Client: The target is an SCP2 domain-containing protein.

Target sequence: MGIENTITKVSEMAGSTSPMGASIKFNFGDSQIVIDGTGDSNVVSTDDSETQCTIDMSLDDFESMLSGELNPMAAFMGGQIQVSGDMSVAMKLQTLF

Starting minibinder: SRPLTPAEKAELIRKLRRNFDAVAKALIEEFAKVDPETLRELARKVAEGDYGAIVRFVEEIERAIGPRLSENGRMYAGQMKEIYRTIRAAEAQ

Folding the sequences together gives this model.
Amino acid sequence: MGIENTITKVSEMAGSTSPMGASIKFNFGDSQIVIDGTGDSNVVSTDDSETQCTIDMSLDDFESMLSGELNPMAAFMGGQIQVSGDMSVAMKLQTLF
Amino acid sequence: SRPLTPAEKAELIRKLRRNFDAVAKALIEEFAKVDPETLRELARKVAEGDYGAIVRFVEEIERAIGPRLSENGRMYAGQMKEIYRTIRAAEAQ
Repeated sequence: MGIENTITKVSEMAGSTSPMGASIKFNFGDSQIVIDGTGDSNVVSTDDSETQCTIDMSLDDFESMLSGELNPMAAFMGGQIQVSGDMSVAMKLQTLF
Repeated sequence: SRPLTPAEKAELIRKLRRNFDAVAKALIEEFAKVDPETLRELARKVAEGDYGAIVRFVEEIERAIGPRLSENGRMYAGQMKEIYRTIRAAEAQ
């Protein structure tokens, strides 16, 4: 349940992945995780900064997505997540997880 | 799977409608790249809010200009149709 374990997992994934070329925020309501992939690397933070795309979802669903138990496209089409901003950035979720 | 309560159904449909609208906006942007007249008609139908009519119009567009529609445009059209089917399934419960 703790967001710190989730941040560690996201940072490991982001560090091993080529820069996204975009910025995305995962909004859990009272907390968030931002991946800024607009520079030379993917930078993970928890500050509520502006991004090109925001994904509204629960932290539990995000952890399921990281583990491969929840498919991002299925979650979107099934209503478990909501997307705002640049949809083309949201489509990168399929290659990110 | 258990039936949704009326409140759960309403919340799910609201979330699915938000996602339908997001995909519709993205699809409008893709049509702007290919066919401005088709863009205008799609935007008008989206403003009317009849999701079934929007889906039927998108299916007509796919038949008419499908080869010229971008990969993203084809993907958004498919997503829109799937979200609509999910809305209909939720309404039927």

Consultant: Every structure and binding effect here is a computed prediction, not a measurement.

Client: The first trial is E82I, in the binder's helix 4, where E82 rests against target M77. What is the verdict: tighter, looser or the same binding?

Consultant: About the same, by prediction. Isoleucine also lies against M77, which suggests that this contact does not depend on the glutamate's charge. The starting sequence remains the working design.

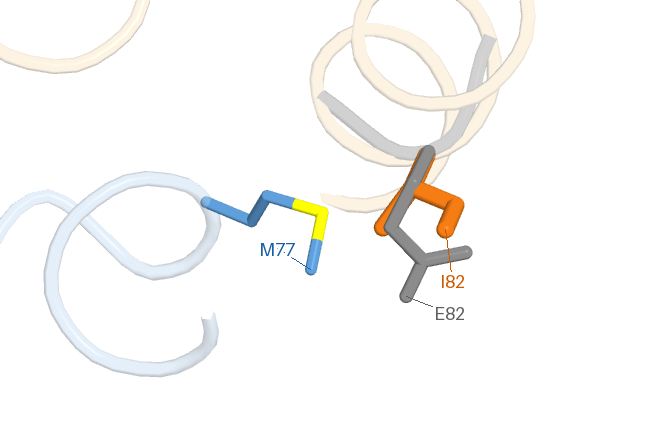
Binder mutation E82I beside target M77, with the old side chain gray, the new one orange and the target's residues blue. In every panel, a dashed line is a polar contact in that particular model; the text goes by what most predictions agree on, which may be fewer bonds.

Client: Binder T86, also in helix 4, only grazes target M77. Would you label T86R beneficial, detrimental or neutral?

Consultant: Beneficial, as modelled. Arginine settles against M77, probably because its long hydrocarbon stem reaches a methionine that the short threonine can hardly touch. T86R joins the working design.

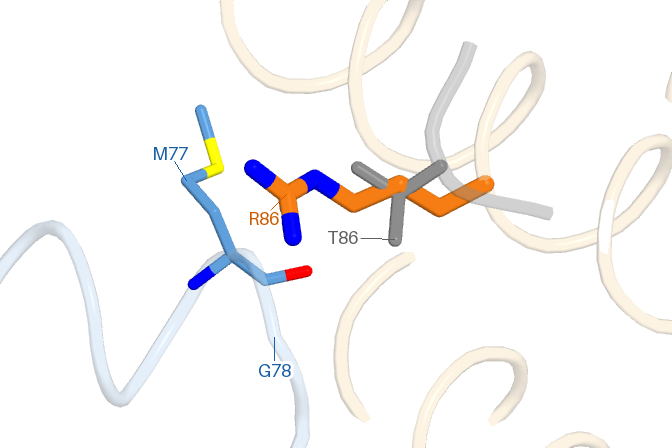
Binder mutation T86R with target M77 and G78.

Client: Next is L12F/L16Q/N19Y, in helix 1. Binder L12 brushes target G78, and binder L16 sits against it. Binder N19 hydrogen-bonds to the backbone of target F76, I81 and V83, and touches F76 and Q82. Should I worry about binding?

Consultant: Yes, it is predicted to worsen greatly. The variant has no reliable placement on the target, so its contacts are unknown. Losing the asparagine's hydrogen bonds is a plausible cause, but this trial cannot separate the three mutations. None is kept.

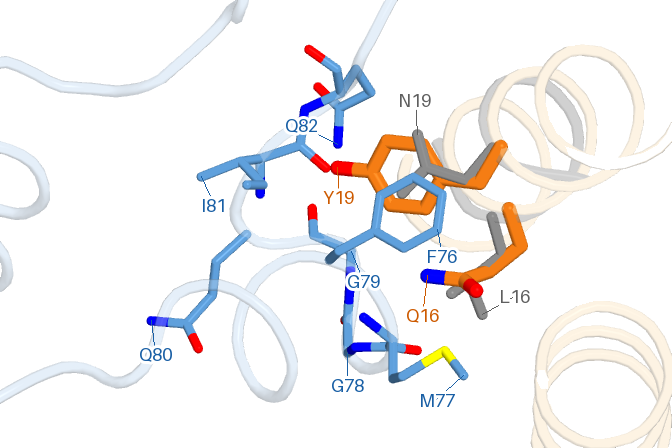
Binder mutations N19Y and L16Q, laid onto the earlier design's pose, with target residues F76 through Q82.

Client: Binder Y76, in helix 4, leans on target M87. Is Y76W tolerated without loss of affinity?

Consultant: No, predicted affinity falls sharply, and no trustworthy bound arrangement emerges. Tryptophan's double ring may be too large for the space that tyrosine occupies, even though both are aromatic. The working design keeps Y76.

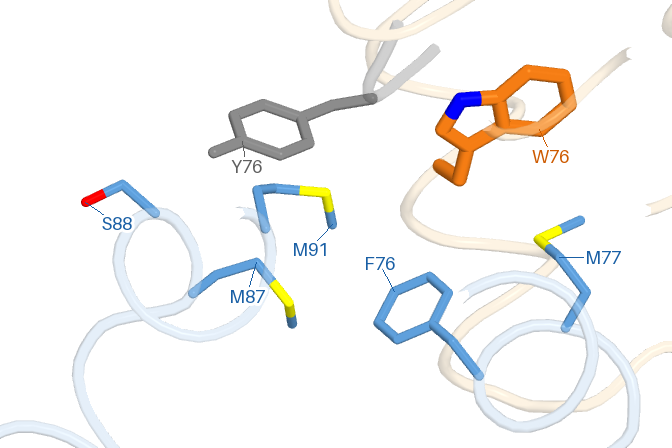
Binder mutation Y76W with target F76, M77, M87, S88 and M91.

Client: Y76A replaces that same tyrosine beside target M87. Does it make the binder weaker?

Consultant: Yes, far weaker in the prediction. Alanine makes no lasting contact with the target, presumably because a methyl group cannot span the gap. With both a larger and a smaller residue faring badly, the position seems to need something close to tyrosine's size and shape. Y76 stays.

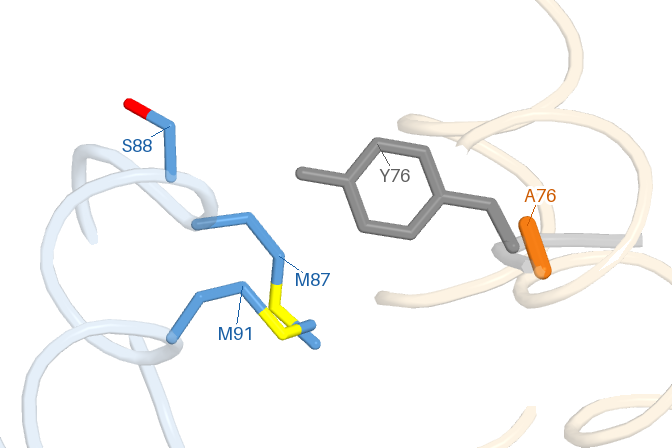
Binder mutation Y76A with target M87, S88 and M91.

Client: Binder Q79, in helix 4, lies against target M73 and M77. Is binding tighter, looser or the same with Q79F?

Consultant: Tighter, as computed. Phenylalanine keeps both contacts and adds target F76 and M91. A nonpolar ring probably suits this patch better than a polar amide, since flexible methionine side chains mould well around aromatic faces. Q79F is carried forward alongside T86R.

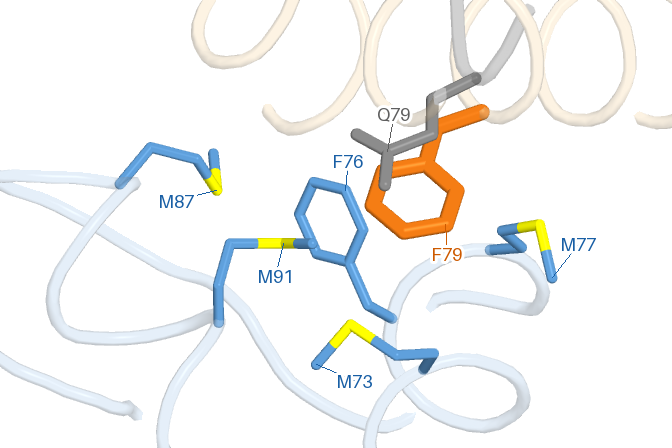
Binder mutation Q79F with target M73, F76, M77, M87 and M91.

Client: In helix 1, binder K15 rests on target Q82. Choose a label for K15G: beneficial, detrimental or neutral.

Consultant: Detrimental, according to the prediction. Glycine scarcely reaches Q82. Binder N19 gains a hydrogen bond to the backbone of target V83, but binder Y76 loses its bond to the backbone of target S88 and its contact with target M91, and binder F79 parts from target F76. Glycine removes a side chain and tends to loosen helices, so the binder may sit differently. K15 is retained.

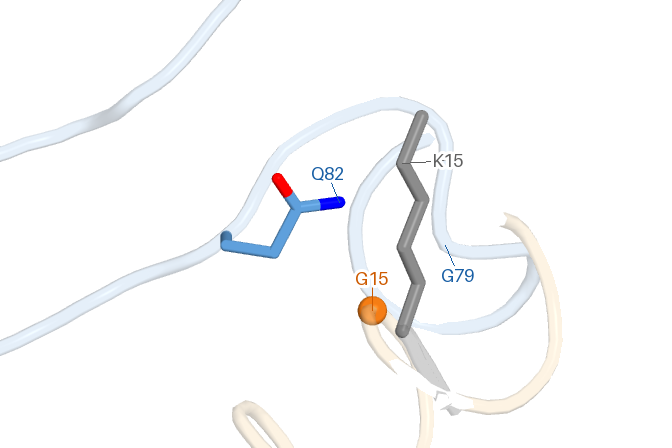
Binder mutation K15G with target G79 and Q82.

Client: Binder V23, further along helix 1, touches target F76. Does V23F weaken binding?

Consultant: Yes, the modelled loss is large. The new ring contacts target F76, M87 and M91, yet binder N19 no longer nestles against target F76 and Q82, and binder F79 also loses target F76. The extra bulk likely crowds its neighbours out of place, so a residue can gain contacts while the interface suffers. The mutation is dropped.

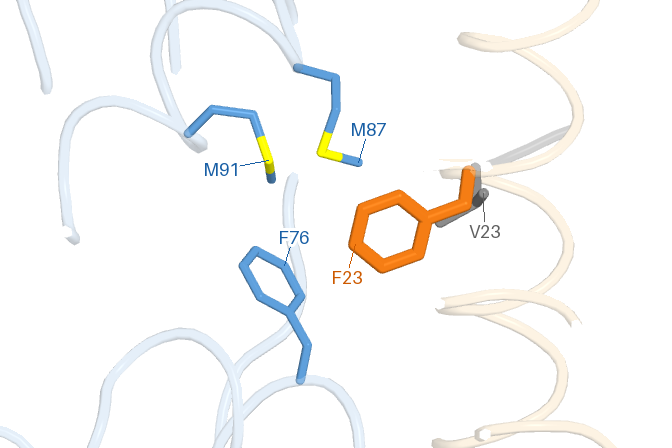
Binder mutation V23F with target F76, M87 and M91.

Client: R18H/V23A/F31V is all in helix 1. Binder R18 forms a salt bridge with target D56 and touches target Q82, binder V23 meets target F76, and binder F31 has no stable contact with the target. Is the combination tolerated without loss of affinity?

Consultant: Yes, and predicted affinity even improves. Histidine gives up the salt bridge, still touches Q82, and hydrogen-bonds to target S84 and the backbone of target V83. Alanine keeps the F76 contact, while binder V31 stays off the interface.

Elsewhere, binder N19 bonds to the backbone of target V83 but leaves Q82, binder N72 reaches target M91, and binder F79 reaches target M87. Binder Y76 loses its bond to the backbone of target S88. The new hydrogen bonds and the smaller residue at 23 may allow a snugger fit, though no single mutation can take the credit. All three enter the working design.

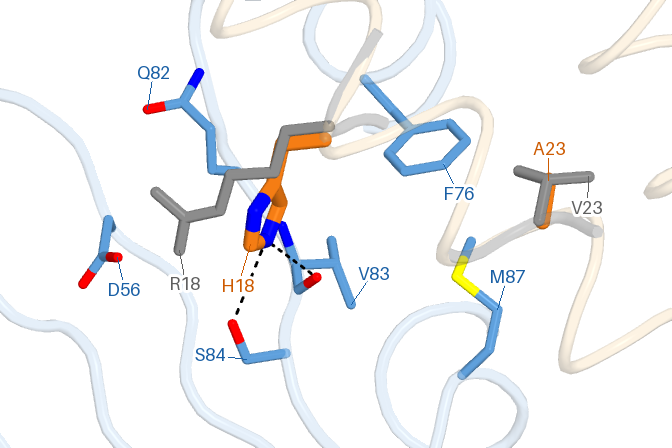
Binder mutations R18H and V23A with target D56, F76, Q82, V83, S84 and M87.

Client: Binder A26, in helix 1, sits against target M87. Does A26L make this a weaker binder?

Consultant: Yes, it is expected to be much weaker. Leucine still touches M87, and binder A22 now does too. However, the hydrogen bonds from binder H18 to target S84 and from binder N19 to target V83 disappear, as does binder N72's contact with target M91. Leucine probably acts as a wedge where the proteins come close. A26 stays.

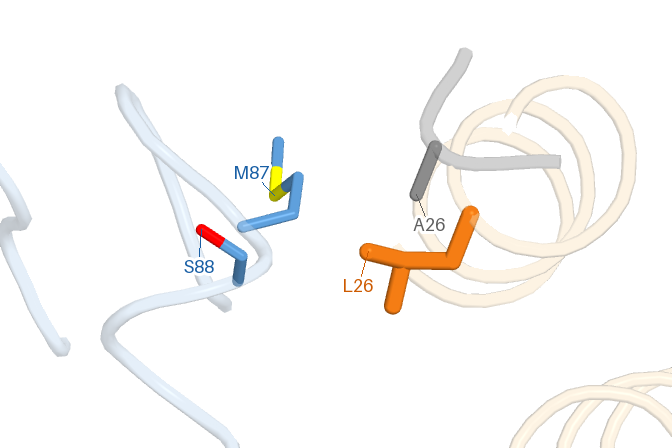
Binder mutation A26L with target M87 and S88.

Client: In the working design, N19 hydrogen-bonds to the backbone of target F76, I81 and V83 and lies against F76. Give a verdict on N19L: tighter, looser or the same?

Consultant: Far looser, by prediction, with no dependable pose for the complex. Leucine is close to asparagine in size, but its side chain cannot form hydrogen bonds. That points to the amide's pairing with the target backbone as the important feature. The working design is unchanged.

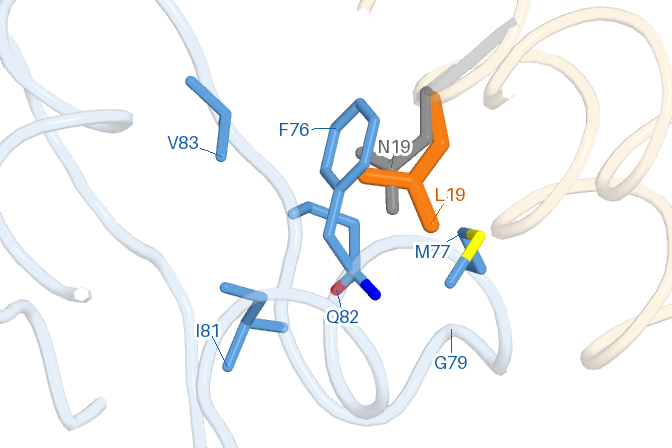
Binder mutation N19L, laid onto the earlier design's pose, with target residues including F76, I81, Q82 and V83.

Client: N19Y on its own replaces the same backbone-bonding asparagine. Is it beneficial, detrimental or neutral?

Consultant: Strongly detrimental, as modelled, and the binder cannot be placed with confidence. Tyrosine has a hydroxyl, but at the end of a bulky ring it is unlikely to reproduce the compact amide's bonds. This mutation alone could account for the L12F/L16Q/N19Y result, although that does not clear the other two. N19 remains.

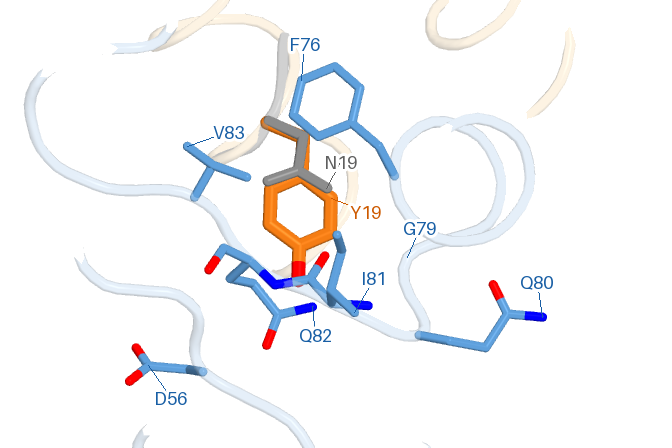
Binder mutation N19Y, laid onto the earlier design's pose, with target residues including D56, F76, I81 and V83.

Client: Binder L12, in helix 1, makes only glancing contact with target G78. Should I worry about binding with L12Q?

Consultant: No, it seems to leave predicted binding about where it is. Glutamine has no persistent contact with the target, and the leucine probably contributes little to begin with. With no clear gain, the working design keeps L12.

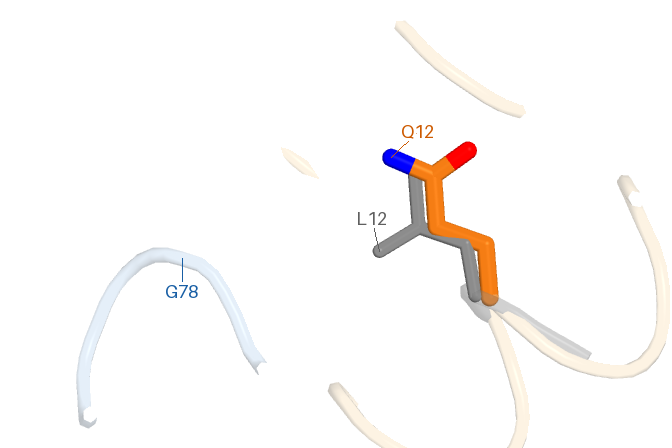
Binder mutation L12Q with target G78.

Client: K15Y/M75E/F79V spans helices 1 and 4. Binder K15 touches target Q82, binder M75 touches target M91, and binder F79 sits among target M73, F76, M77, M87 and M91. Is this set tolerated without loss of affinity?

Consultant: No, a great deal of computed affinity is lost. Tyrosine contacts target G79, I81 and Q82, and glutamate contacts target M73 and M91. Valine keeps target M73, F76 and M77 but misses M87 and M91. Binder A23 also loses target F76, and binder N72 loses target M91. A charge beside methionines, a less filled hydrophobic patch and added bulk at 15 could each hurt, but their shares cannot be told apart. None is adopted.

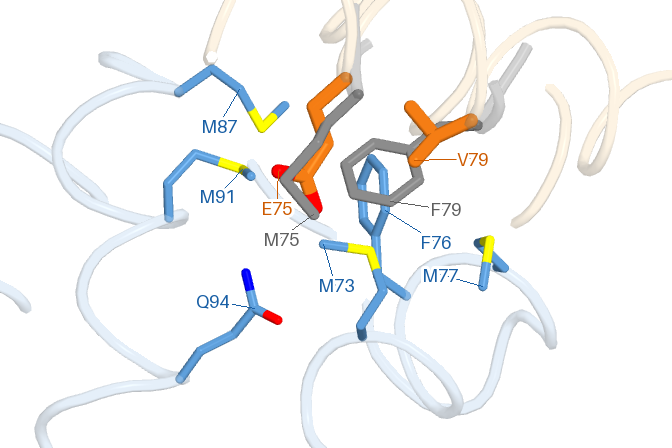
Binder mutations F79V and M75E with target M73, F76, M77, M87, M91 and Q94.

Client: N19M changes the helix 1 asparagine that bonds to the backbone of target F76, I81 and V83. Is the binder weaker for it?

Consultant: Yes, it is predicted to be far weaker, and no convincing complex forms. Methionine is flexible, but flexibility apparently cannot replace hydrogen bonds. Leucine, tyrosine and methionine all lack the short amide that this site seems to require, so N19 is kept.

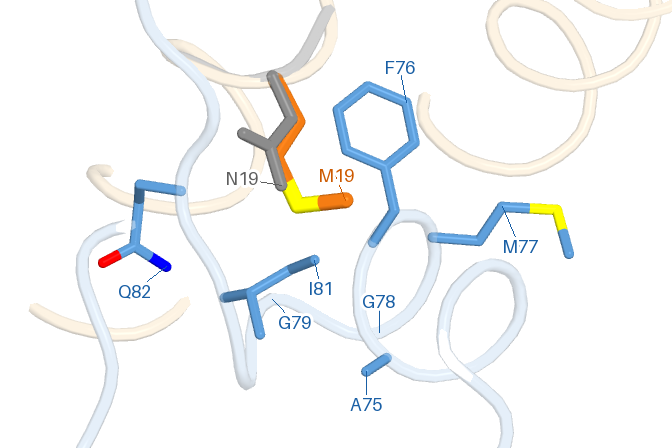
Binder mutation N19M, laid onto the earlier design's pose, with target residues including F76, M77, I81 and Q82.

Client: Binder N72, in helix 4, rests against target M91. Is N72L tighter, looser or the same?

Consultant: Much the same, as computed. Leucine keeps the M91 contact, and binder M75 picks up target M73. A nonpolar residue might seem a better partner for methionine, and the contacts do not explain why it brings no gain. The working design keeps N72.

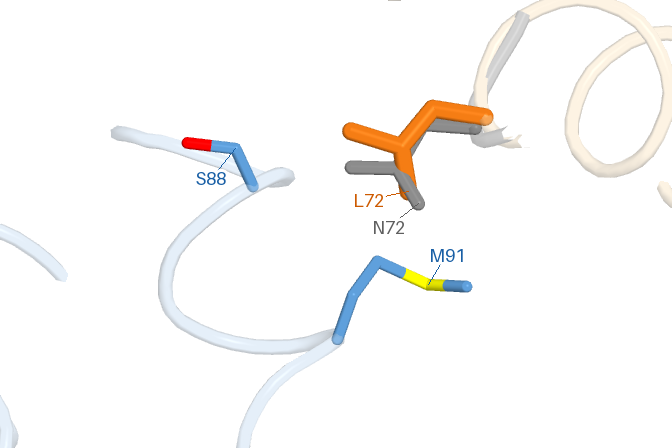
Binder mutation N72L with target S88 and M91.

Client: K15Y by itself replaces the helix 1 lysine lying on target Q82. Which label fits: beneficial, detrimental or neutral?

Consultant: Detrimental, and by a wide predicted margin. The binder's position becomes too uncertain to assign contacts. Since glycine also hurts here, the site may prefer a long, slender side chain to either a broad ring or none. K15Y could be enough to explain the K15Y/M75E/F79V result, leaving the separate effects of M75E and F79V unknown. K15 stays.

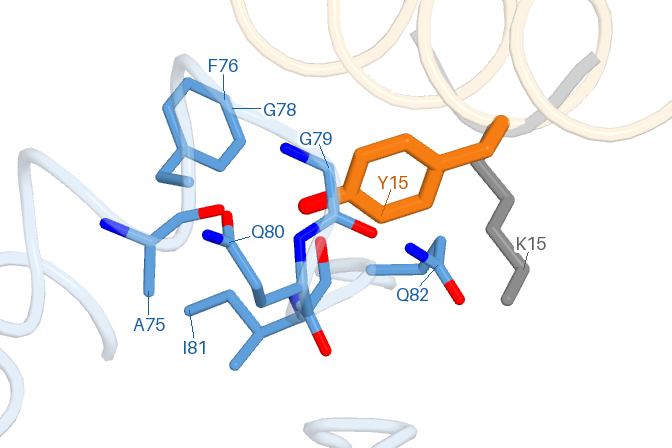
Binder mutation K15Y, laid onto the earlier design's pose, with target residues including G79, Q80, I81 and Q82.

Client: Which design ranks best overall?

Consultant: The one carrying R18H/V23A/F31V/Q79F/T86R. It is predicted to bind far better than the start, and its interface is modelled with confidence.

Final sequence: SRPLTPAEKAELIRKLRHNFDAAAKALIEEVAKVDPETLRELARKVAEGDYGAIVRFVEEIERAIGPRLSENGRMYAGFMKEIYRRIRAAEAQ

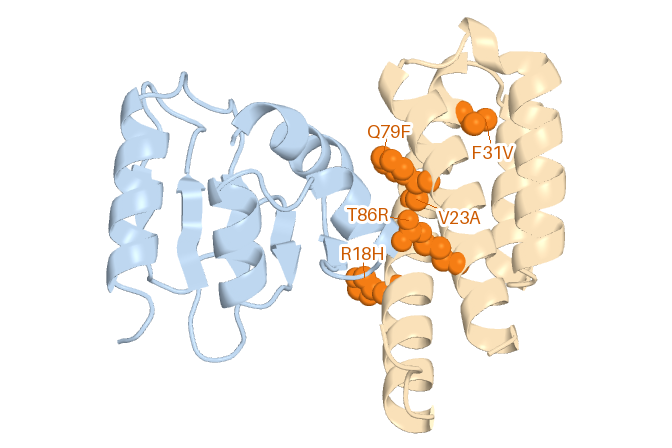
The whole final complex, with the target pale blue, the binder pale orange and the side chains that differ from the start as orange spheres.

Client: What does this target want from a binder?

Consultant: The predictions favor precise polar contacts from helix 1 and hydrophobic packing from helix 4. On helix 1, that means asparagine at 19, bonding to the backbone of target F76, I81 and V83, and lysine at 15 against target Q82. Histidine at 18 adds bonds to target V83 and S84, though its benefit is seen only in combination. Binder positions 23 and 26 do best with small side chains, facing target F76 and M87.

On helix 4, they favor phenylalanine at 79, amid the target's methionines and F76, and tyrosine at 76, against target M87 and M91. Binder M75 and I83 extend that packing, though neither is varied alone, and a long arginine at 86 reaches target M77 and G78. Binder positions 12, 72 and 82 each accept the one substitution tried there in isolation.

The predictions argue against replacing binder N19, adding bulk at 23 or 26, putting glycine or tyrosine at 15, and making 76 either larger or much smaller. Added size appears to help where there is room to fill, and to hurt where it displaces neighbouring contacts.